Interviewer: How does a small helical protein cover exposed aromatic rings while also satisfying the acidic side chains and backbone groups around them? That is the problem posed by this site on an ATP-binding sugar transporter.

The target sequence is: MSFKAQLEKDLHAVFFDPAEFGEQVELAGHEGVPCVYEPLELTPSEGHDRPAVSYEGVTIYVAAADVPDELRPHRETTFRGQRWFVLESSSGETMRTIRLYRERT

The starting binder, 80 residues long, is: PAEKILRILRTYLRIVLGLRERMGPERFRRSVNIMIEIANLALILDEVPGLSEEDRKRVKRLILEALIELEREVVPVENQ

Predicted structure:
């Protein structure tokens, strides 16, 4: 079995197992997506506003096959039922890292 | 959870050893070092008492980042 195939199998069985490692979330309209996510700190100067705009961010790790969506920068998406915008998305062969942002109230 | 990850790493090591000649010495060494890092991180989850839930999540994140790096080292060689 190839390394890629073995890793893809292990992602779902171990690394994104909701009983051990991950959580299940709604992401980009997909329900029950196994993932690991964490807060992403964003600097206020990214807003270019007279008063500094405060943003919150999140970094999400998922199996690439579970979220095949394009997720172009600054396009709207959803995460855990909330409106977010794509900051960036990078894909390896099996795993995808998705960073989202939104304005903090 | 360390036991499952360590068994998986044995499988990955077997595959990487089979690719060693194609990888060259630097890529092979980096791949082995990444697997050692993952093993150490996995043992922290089982062996270090009193980790907060936040610290456990941070360790799990580091494992995932290391897996991404390992994939970047190994999969291109495998596809040659």
């Amino acid at each position: 079995m190839s390394f890629k195939a073995q890793l893809e199998k292990d992602l779902h069985a171990v690394f994104f197992d909701p009983a051990e490692f991950g959580e299940q979330v709604e992401l980009a309209g997909h329900e029950g997506v196994p993932c690991v996510y964490e807060p992403l700190e964003l600097t206020p100067s990214e807003g270019h506003d007279r008063p500094a705009v405060s943003y919150e961010g999140v970094t999400i790790y998922v199996a690439a096959a579970d979220v095949p969506d394009e997720l172009r920068p600054h396009r709207e998406t959803t995460f855990r039922g909330q409106r977010w915008f794509v900051l960036e998305s990078s894909s390896g062969e099996t795993m995808r890292t998705i960073r989202l942002y939104r304005e903090r109230t | 959870p360390a036991e499952k990850i360590l068994r998986i790493l044995r499988t990955y090591l077997r595959i990487v050893l089979g690719l060693r000649e194609r990888m060259g010495p630097e890529r092979f060494r980096r791949s082995v070092n990444i697997m050692i890092e993952i093993a150490n991180l996995a043992l922290i989850l089982d062996e270090v008492p009193g980790l907060s839930e936040e610290d456990r999540k941070r360790v799990k994140r580091l494992i995932l980042e290391a897996l991404i790096e390992l994939e970047r080292e190994v999969v291109p060689v495998e596809n040659q």

Designer: We can examine it through substitutions in the binder, comparing each mutant with the parent sequence, meaning the best design so far. All the structures and outcomes here are computed, not measured.

Interviewer: Should I63→Y be considered a downgrade from the starting binder?

Designer: Yes, a predicted downgrade, so isoleucine stays. On binder helix 3, I63 rests against target F15. Tyrosine reaches target F21 as well, so the contacts alone don't explain the result. Its bulk or its hydroxyl may suit this nonpolar patch poorly.

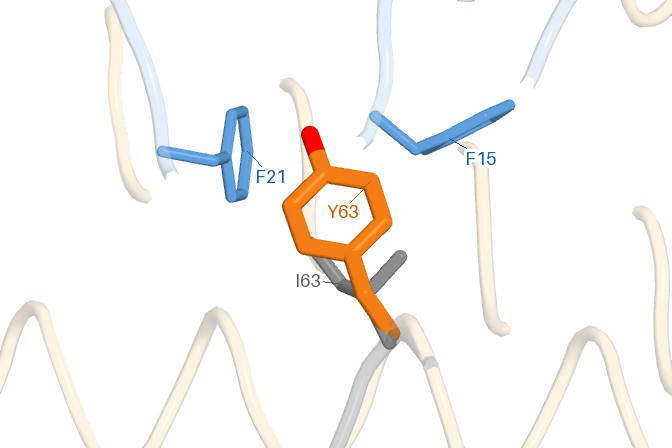
I63→Y beside target F15 and F21, with the old side chain gray, the new one orange and target residues blue. The close-ups each come from a single predicted structure, whose polar contacts are dashed; the text goes by what most predictions agree on, which may be fewer bonds.

Interviewer: Would L67→D hurt how this binder sticks to the target?

Designer: Yes, it's predicted to hurt badly, and we keep leucine. L67, on helix 3, lies against target F15, whereas the mutant cannot be placed on the target reliably. Burying a carboxylate beside a phenyl ring probably strips away its water with little compensation.

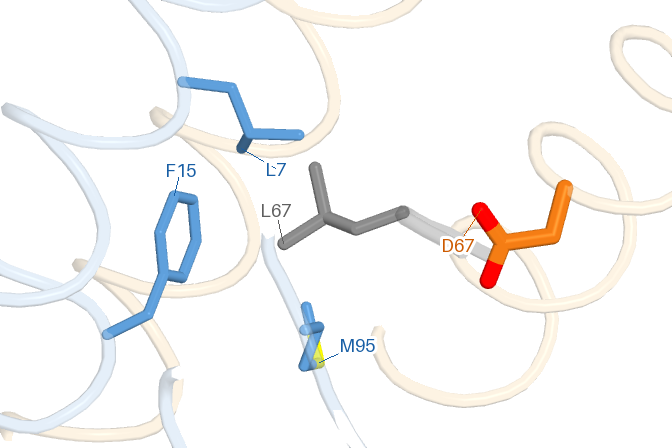
L67→D laid onto the parent's pose, near target L7, F15 and M95.

Interviewer: Does K4→Y retain, exceed or fall short of the parent sequence's binding?

Designer: It falls short in the prediction and is set aside. Binder K4, on helix 1, only grazes target E20, and tyrosine finds no lasting partner. Lysine may be useful because its charge attracts nearby acids even without close contact.

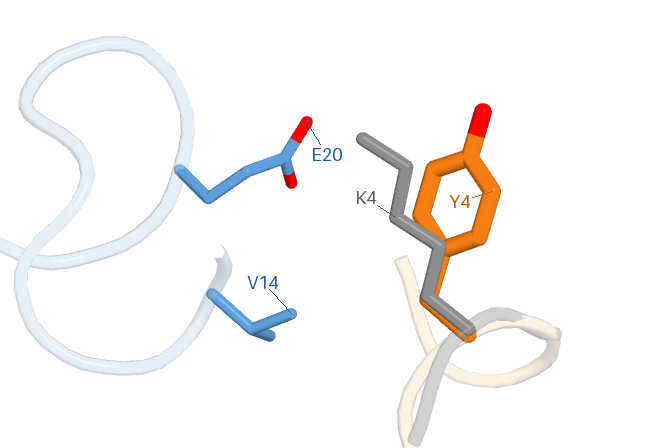
Binder K4→Y near target V14 and E20.

Interviewer: Is T11→Y with Y12→L affinity-enhancing, affinity-reducing or affinity-neutral?

Designer: Strongly affinity-reducing, as modelled, so neither is kept. On helix 1, T11 touches target Q6, while binder Y12 spreads across target F3, Q6, L7 and D10 and hydrogen-bonds to D10. The mutant has no dependable bound arrangement. Losing that ring and hydroxyl is a plausible cause, but so is crowding at position 11.

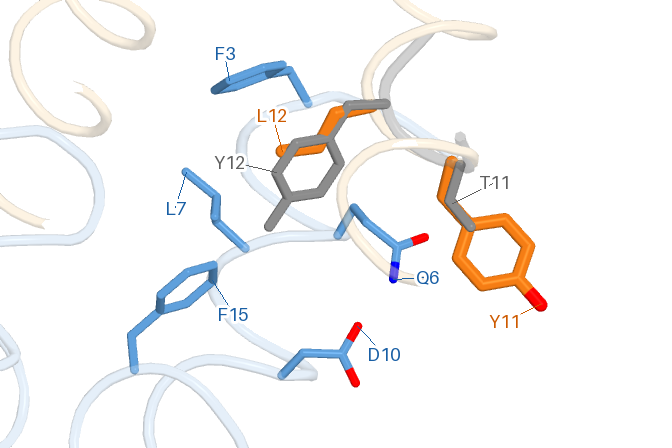
T11→Y and Y12→L with target F3, Q6, L7, D10 and F15.

Interviewer: Does K57→R together with V75→L damage binding?

Designer: It doesn't; predicted binding improves, and this mutant becomes the parent sequence. Both positions are on helix 3. K57 has a salt bridge to target E23, whereas arginine merely brushes target E38. Leucine at 75 meets the same target residues as valine: F3, K4 and E93. Elsewhere, binder L67 reaches target M95, and binder N79 hydrogen-bonds to target E93. The longer leucine may seat this end better, though neither substitution is tested alone.

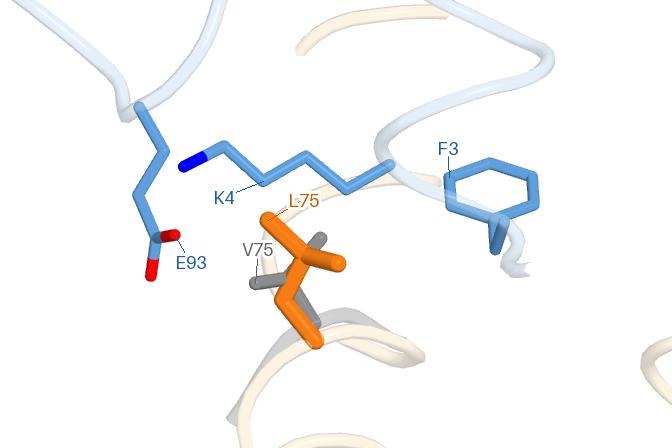
V75→L with target F3, K4 and E93.

Interviewer: What do K4→H and E65→L mean for target engagement?

Designer: Probably weaker engagement, by the prediction, so the parent sequence stands. Binder K4 forms a salt bridge with target E20 in this parent; histidine, mostly uncharged, leans on target V14 instead. On helix 3, leucine preserves E65's packing against target Y61 but cannot make its hydrogen bond. Binder L67 also loses target M95. Any of these losses could contribute.

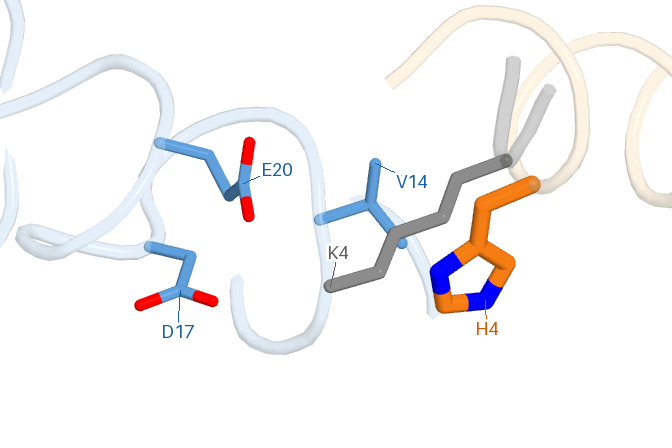
Binder K4→H near target V14, D17 and E20.

Interviewer: Is E78→Y a downgrade from the parent sequence?

Designer: Yes, a large predicted downgrade, and glutamate stays. Near the end of helix 3, E78 accepts hydrogen bonds from the backbone of target F3 and K4. Tyrosine still touches target S2 and F3, but those bonds vanish. The first turn of a helix has unpaired NH groups, so the carboxylate probably serves as a cap for the target's helix.

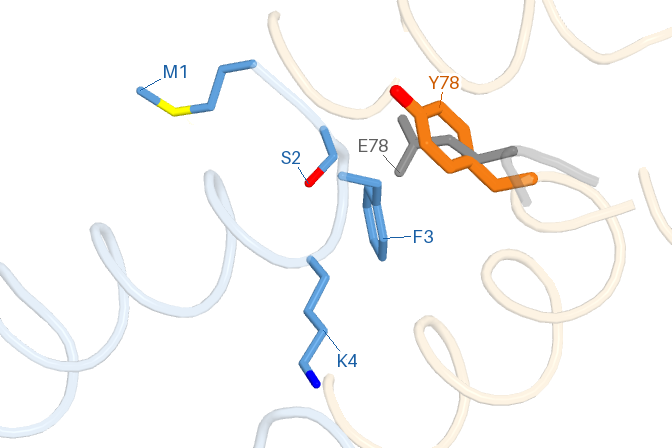
E78→Y with target M1, S2, F3 and K4.

Interviewer: Would R61→H plus I63→G hurt the binder's grip?

Designer: Yes, it's expected to hurt, so both helix 3 substitutions are dropped. Histidine remains against target E38 and Y61 but lacks arginine's salt bridge to E38. Glycine gives up isoleucine's hold on target F15 and F21, and may loosen the helix too. Target L7 meanwhile trades contact with binder Y12 for binder L67. The two substitutions' effects can't be separated.

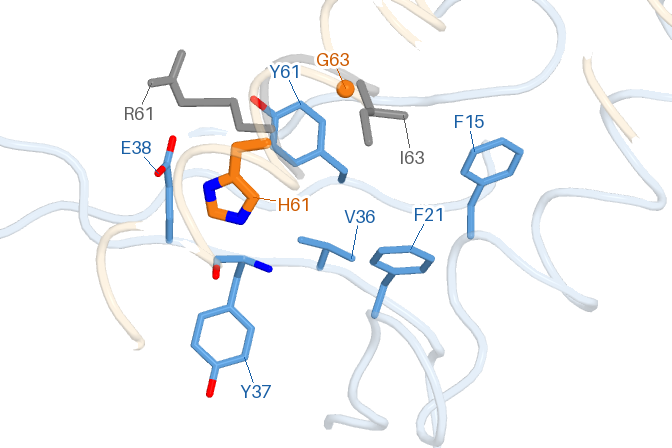
R61→H and I63→G among target F15, F21, E38 and Y61.

Interviewer: Does E78→L match the parent sequence's binding, exceed it or fall short?

Designer: It is computed to fall short, so we keep E78. Leucine touches only target F3 and offers nothing to the backbone NH groups. Binder K4 gains target V14, but binder L75 loses target F3 and K4, and binder Y12 loses its packing against target D10. Both replacements at 78 fit the idea that the cap matters.

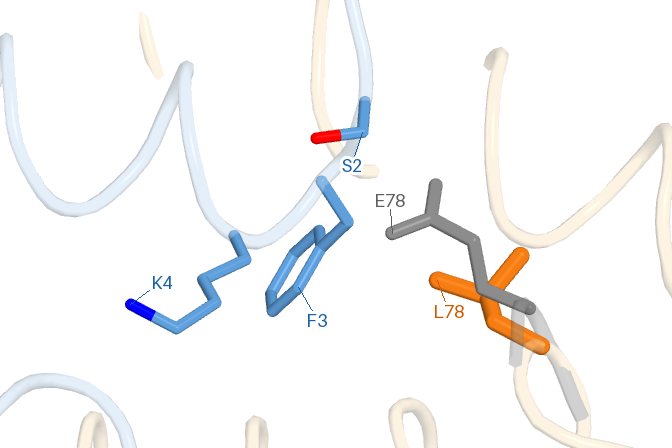
E78→L with target S2, F3 and K4.

Interviewer: How would you categorise I5→V with I68→P?

Designer: Affinity-reducing, in the prediction; neither carries forward. On helix 1, I5 covers target F15 and F21, while the shorter valine scarcely reaches F15. Proline at 68 still meets target M95, but binder L64 loses target F16 and binder L67 loses target M95. Proline lacks a backbone NH and may distort helix 3, although valine could share the blame.

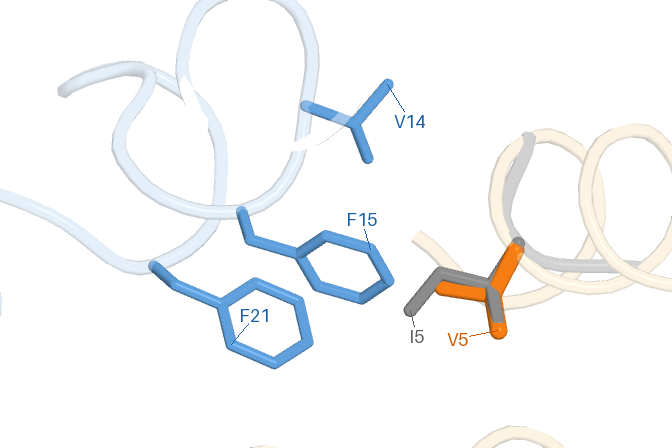
I5→V near target V14, F15 and F21.

Interviewer: Do E65→V and V74→W damage binding to the target?

Designer: They do; modelled binding suffers greatly, and the parent sequence is unchanged. Valine loses E65's hydrogen bond to target Y61 and most of the contact. Further along helix 3, tryptophan meets target F3, as V74 does. Binder K60 and E71 gain contacts, but binder R61 and L64 lose target Y61, and binder Y12 loses target L7. The missing bond, the bulky ring or both may shift the binder.

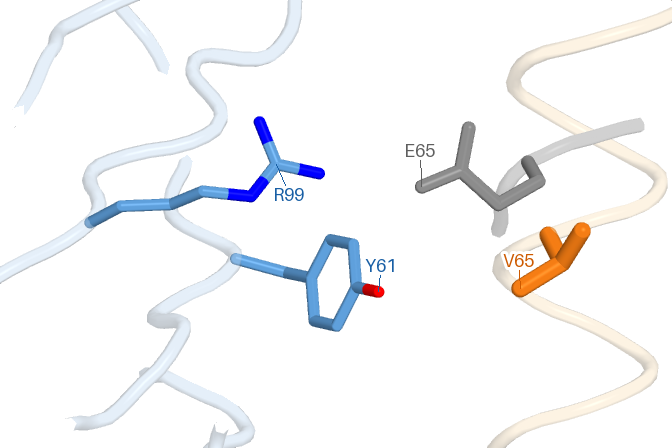
E65→V with target Y61 and R99.

Interviewer: What consequence do you predict for Y12→S with V74→M?

Designer: Much weaker engagement is expected, so neither stays. No trustworthy bound structure emerges, leaving no new contacts to read. Serine keeps a hydroxyl but has neither tyrosine's reach toward target D10 nor its ring to cover target F3 and L7. Methionine also replaces a residue facing target F3. Both mutants lacking binder Y12 fare very poorly, though each carries another substitution.

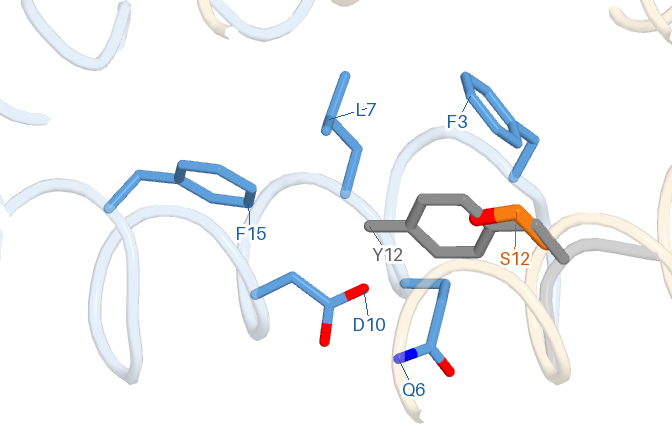
Y12→S with target F3, Q6, L7, D10 and F15.

Interviewer: Should we count E54→K with L64→I as a downgrade?

Designer: No, a predicted upgrade, and both enter the parent sequence. On helix 3, position 54 has no persistent target contact with either side chain. Isoleucine at 64 keeps leucine's contacts with target F16, V36 and Y61 and adds F15. Binder R57 gains a salt bridge to target E23, and binder K60 a hydrogen bond to the backbone of target F21. Isoleucine's branching may fit better, or lysine may help attract this acidic surface from a distance.

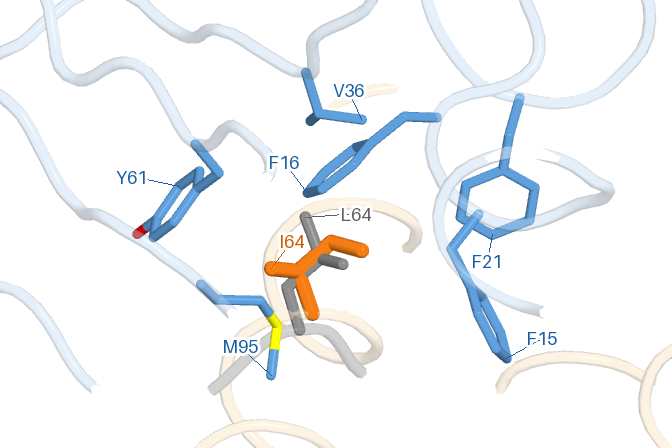
L64→I among target F15, F16, V36 and Y61.

Interviewer: Would I8→Q with L70→F hurt how it sticks?

Designer: No, the prediction shows no real effect, and the parent sequence stays. On helix 1, I8 touches target D10, V14 and F15; glutamine keeps only D10 but hydrogen-bonds to it. On helix 3, either side chain at 70 meets target F3. Binder K4 switches its salt bridge from target E20 to D17, and packing shifts around target L7 and F15. Gains and losses may cancel.

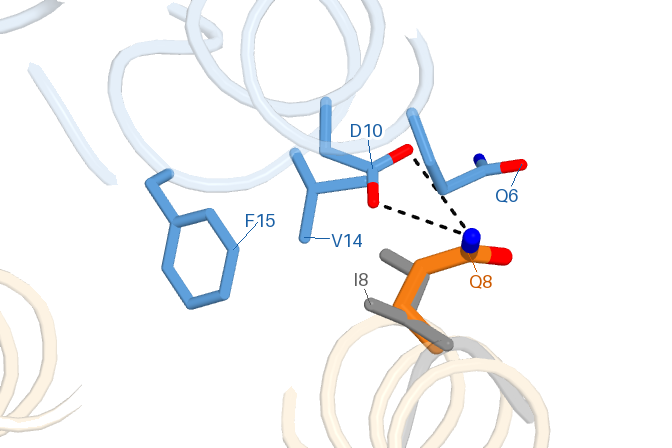
I8→Q near target Q6, D10, V14 and F15.

Interviewer: Does I8→A retain, exceed or fall short of the parent sequence's binding?

Designer: It exceeds it, as computed, and alanine is carried forward. It gives up isoleucine's packing against target D10, V14 and F15, only skimming D10. However, binder Y12 now reaches target F15, and binder K4 gains contact with target V14 and a salt bridge to target D17. A small, helix-friendly residue may let its neighbours settle closer.

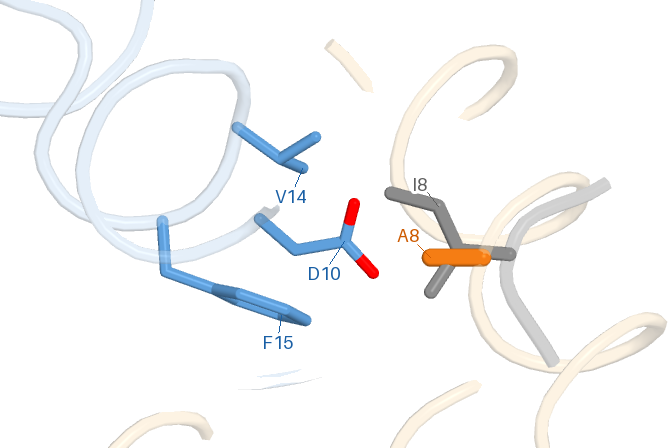
I8→A near target D10, V14 and F15.

Interviewer: Is G50→R with I64→F affinity-enhancing, reducing or neutral?

Designer: Predicted to be affinity-reducing, so both are left behind. Position 50, in a loop, has no stable target partner before or after. Phenylalanine meets the same target residues as I64: F15, F16, F21, V36 and Y61. Binder P1 gains target E20, but binder L67 and E71 lose target L7. The ring may prop helix 3 away, though replacing a flexible loop glycine could also cost something.

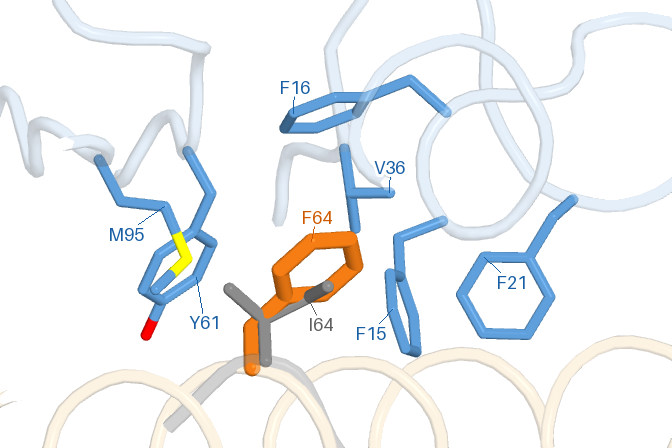
I64→F among target F15, F16, F21, V36 and Y61.

Interviewer: Does I5→V with I68→M damage binding?

Designer: It doesn't; predicted binding is stable, and with no gain we keep the parent sequence. Valine holds target F15 but loses F21, which binder I64 also loses. Methionine, like I68, lies against target Y61 and M95. This suggests that proline is the larger problem in the earlier I5→V mutant, although the parents differ.

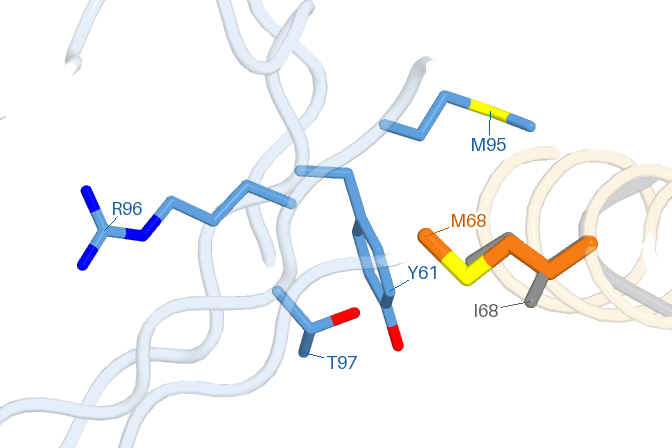
I68→M with target Y61, M95, R96 and T97.

Interviewer: Which design is best overall?

Designer: The one carrying I8→A, E54→K, K57→R, L64→I and V75→L. It is predicted to bind far better than the start, with a confidently modelled interface.

Its sequence is: PAEKILRALRTYLRIVLGLRERMGPERFRRSVNIMIEIANLALILDEVPGLSEKDRRRVKRLIIEALIELEREVLPVENQ

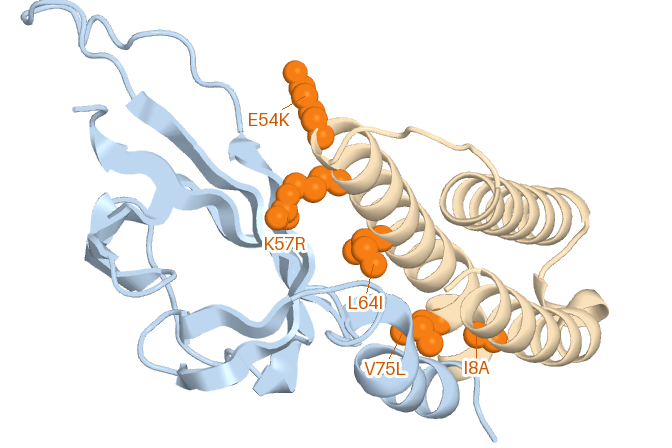
The final complex, with the target pale blue, the binder pale orange and side chains that differ from the start as orange spheres.

Interviewer: What does this target want from a binder?

Designer: The predictions favor medium-sized aliphatic side chains at the centre: binder I63, I64, L67 and I68 against the patch formed by target F15, F16, F21, Y61 and M95. Around target F3, they favor binder Y12, whose ring packs while its hydroxyl reaches target D10, and an aliphatic residue such as L75. At binder position 8, small alanine does better than isoleucine despite touching less.

At the edges, they favor matched polar partners: binder E78 capping the backbone of target F3 and K4, binder E65 hydrogen-bonding to target Y61, and positive charges at binder 4, 57 and 61 facing target D17 or E20, E23 and E38 respectively.

They disfavor aspartate at binder 67, tyrosine at 4 or 63, and loss of the carboxylate at 78. Less certainly, because those substitutions come in pairs, they also disfavor removing Y12, placing large rings at 64 or 74, and putting glycine or proline within helix 3.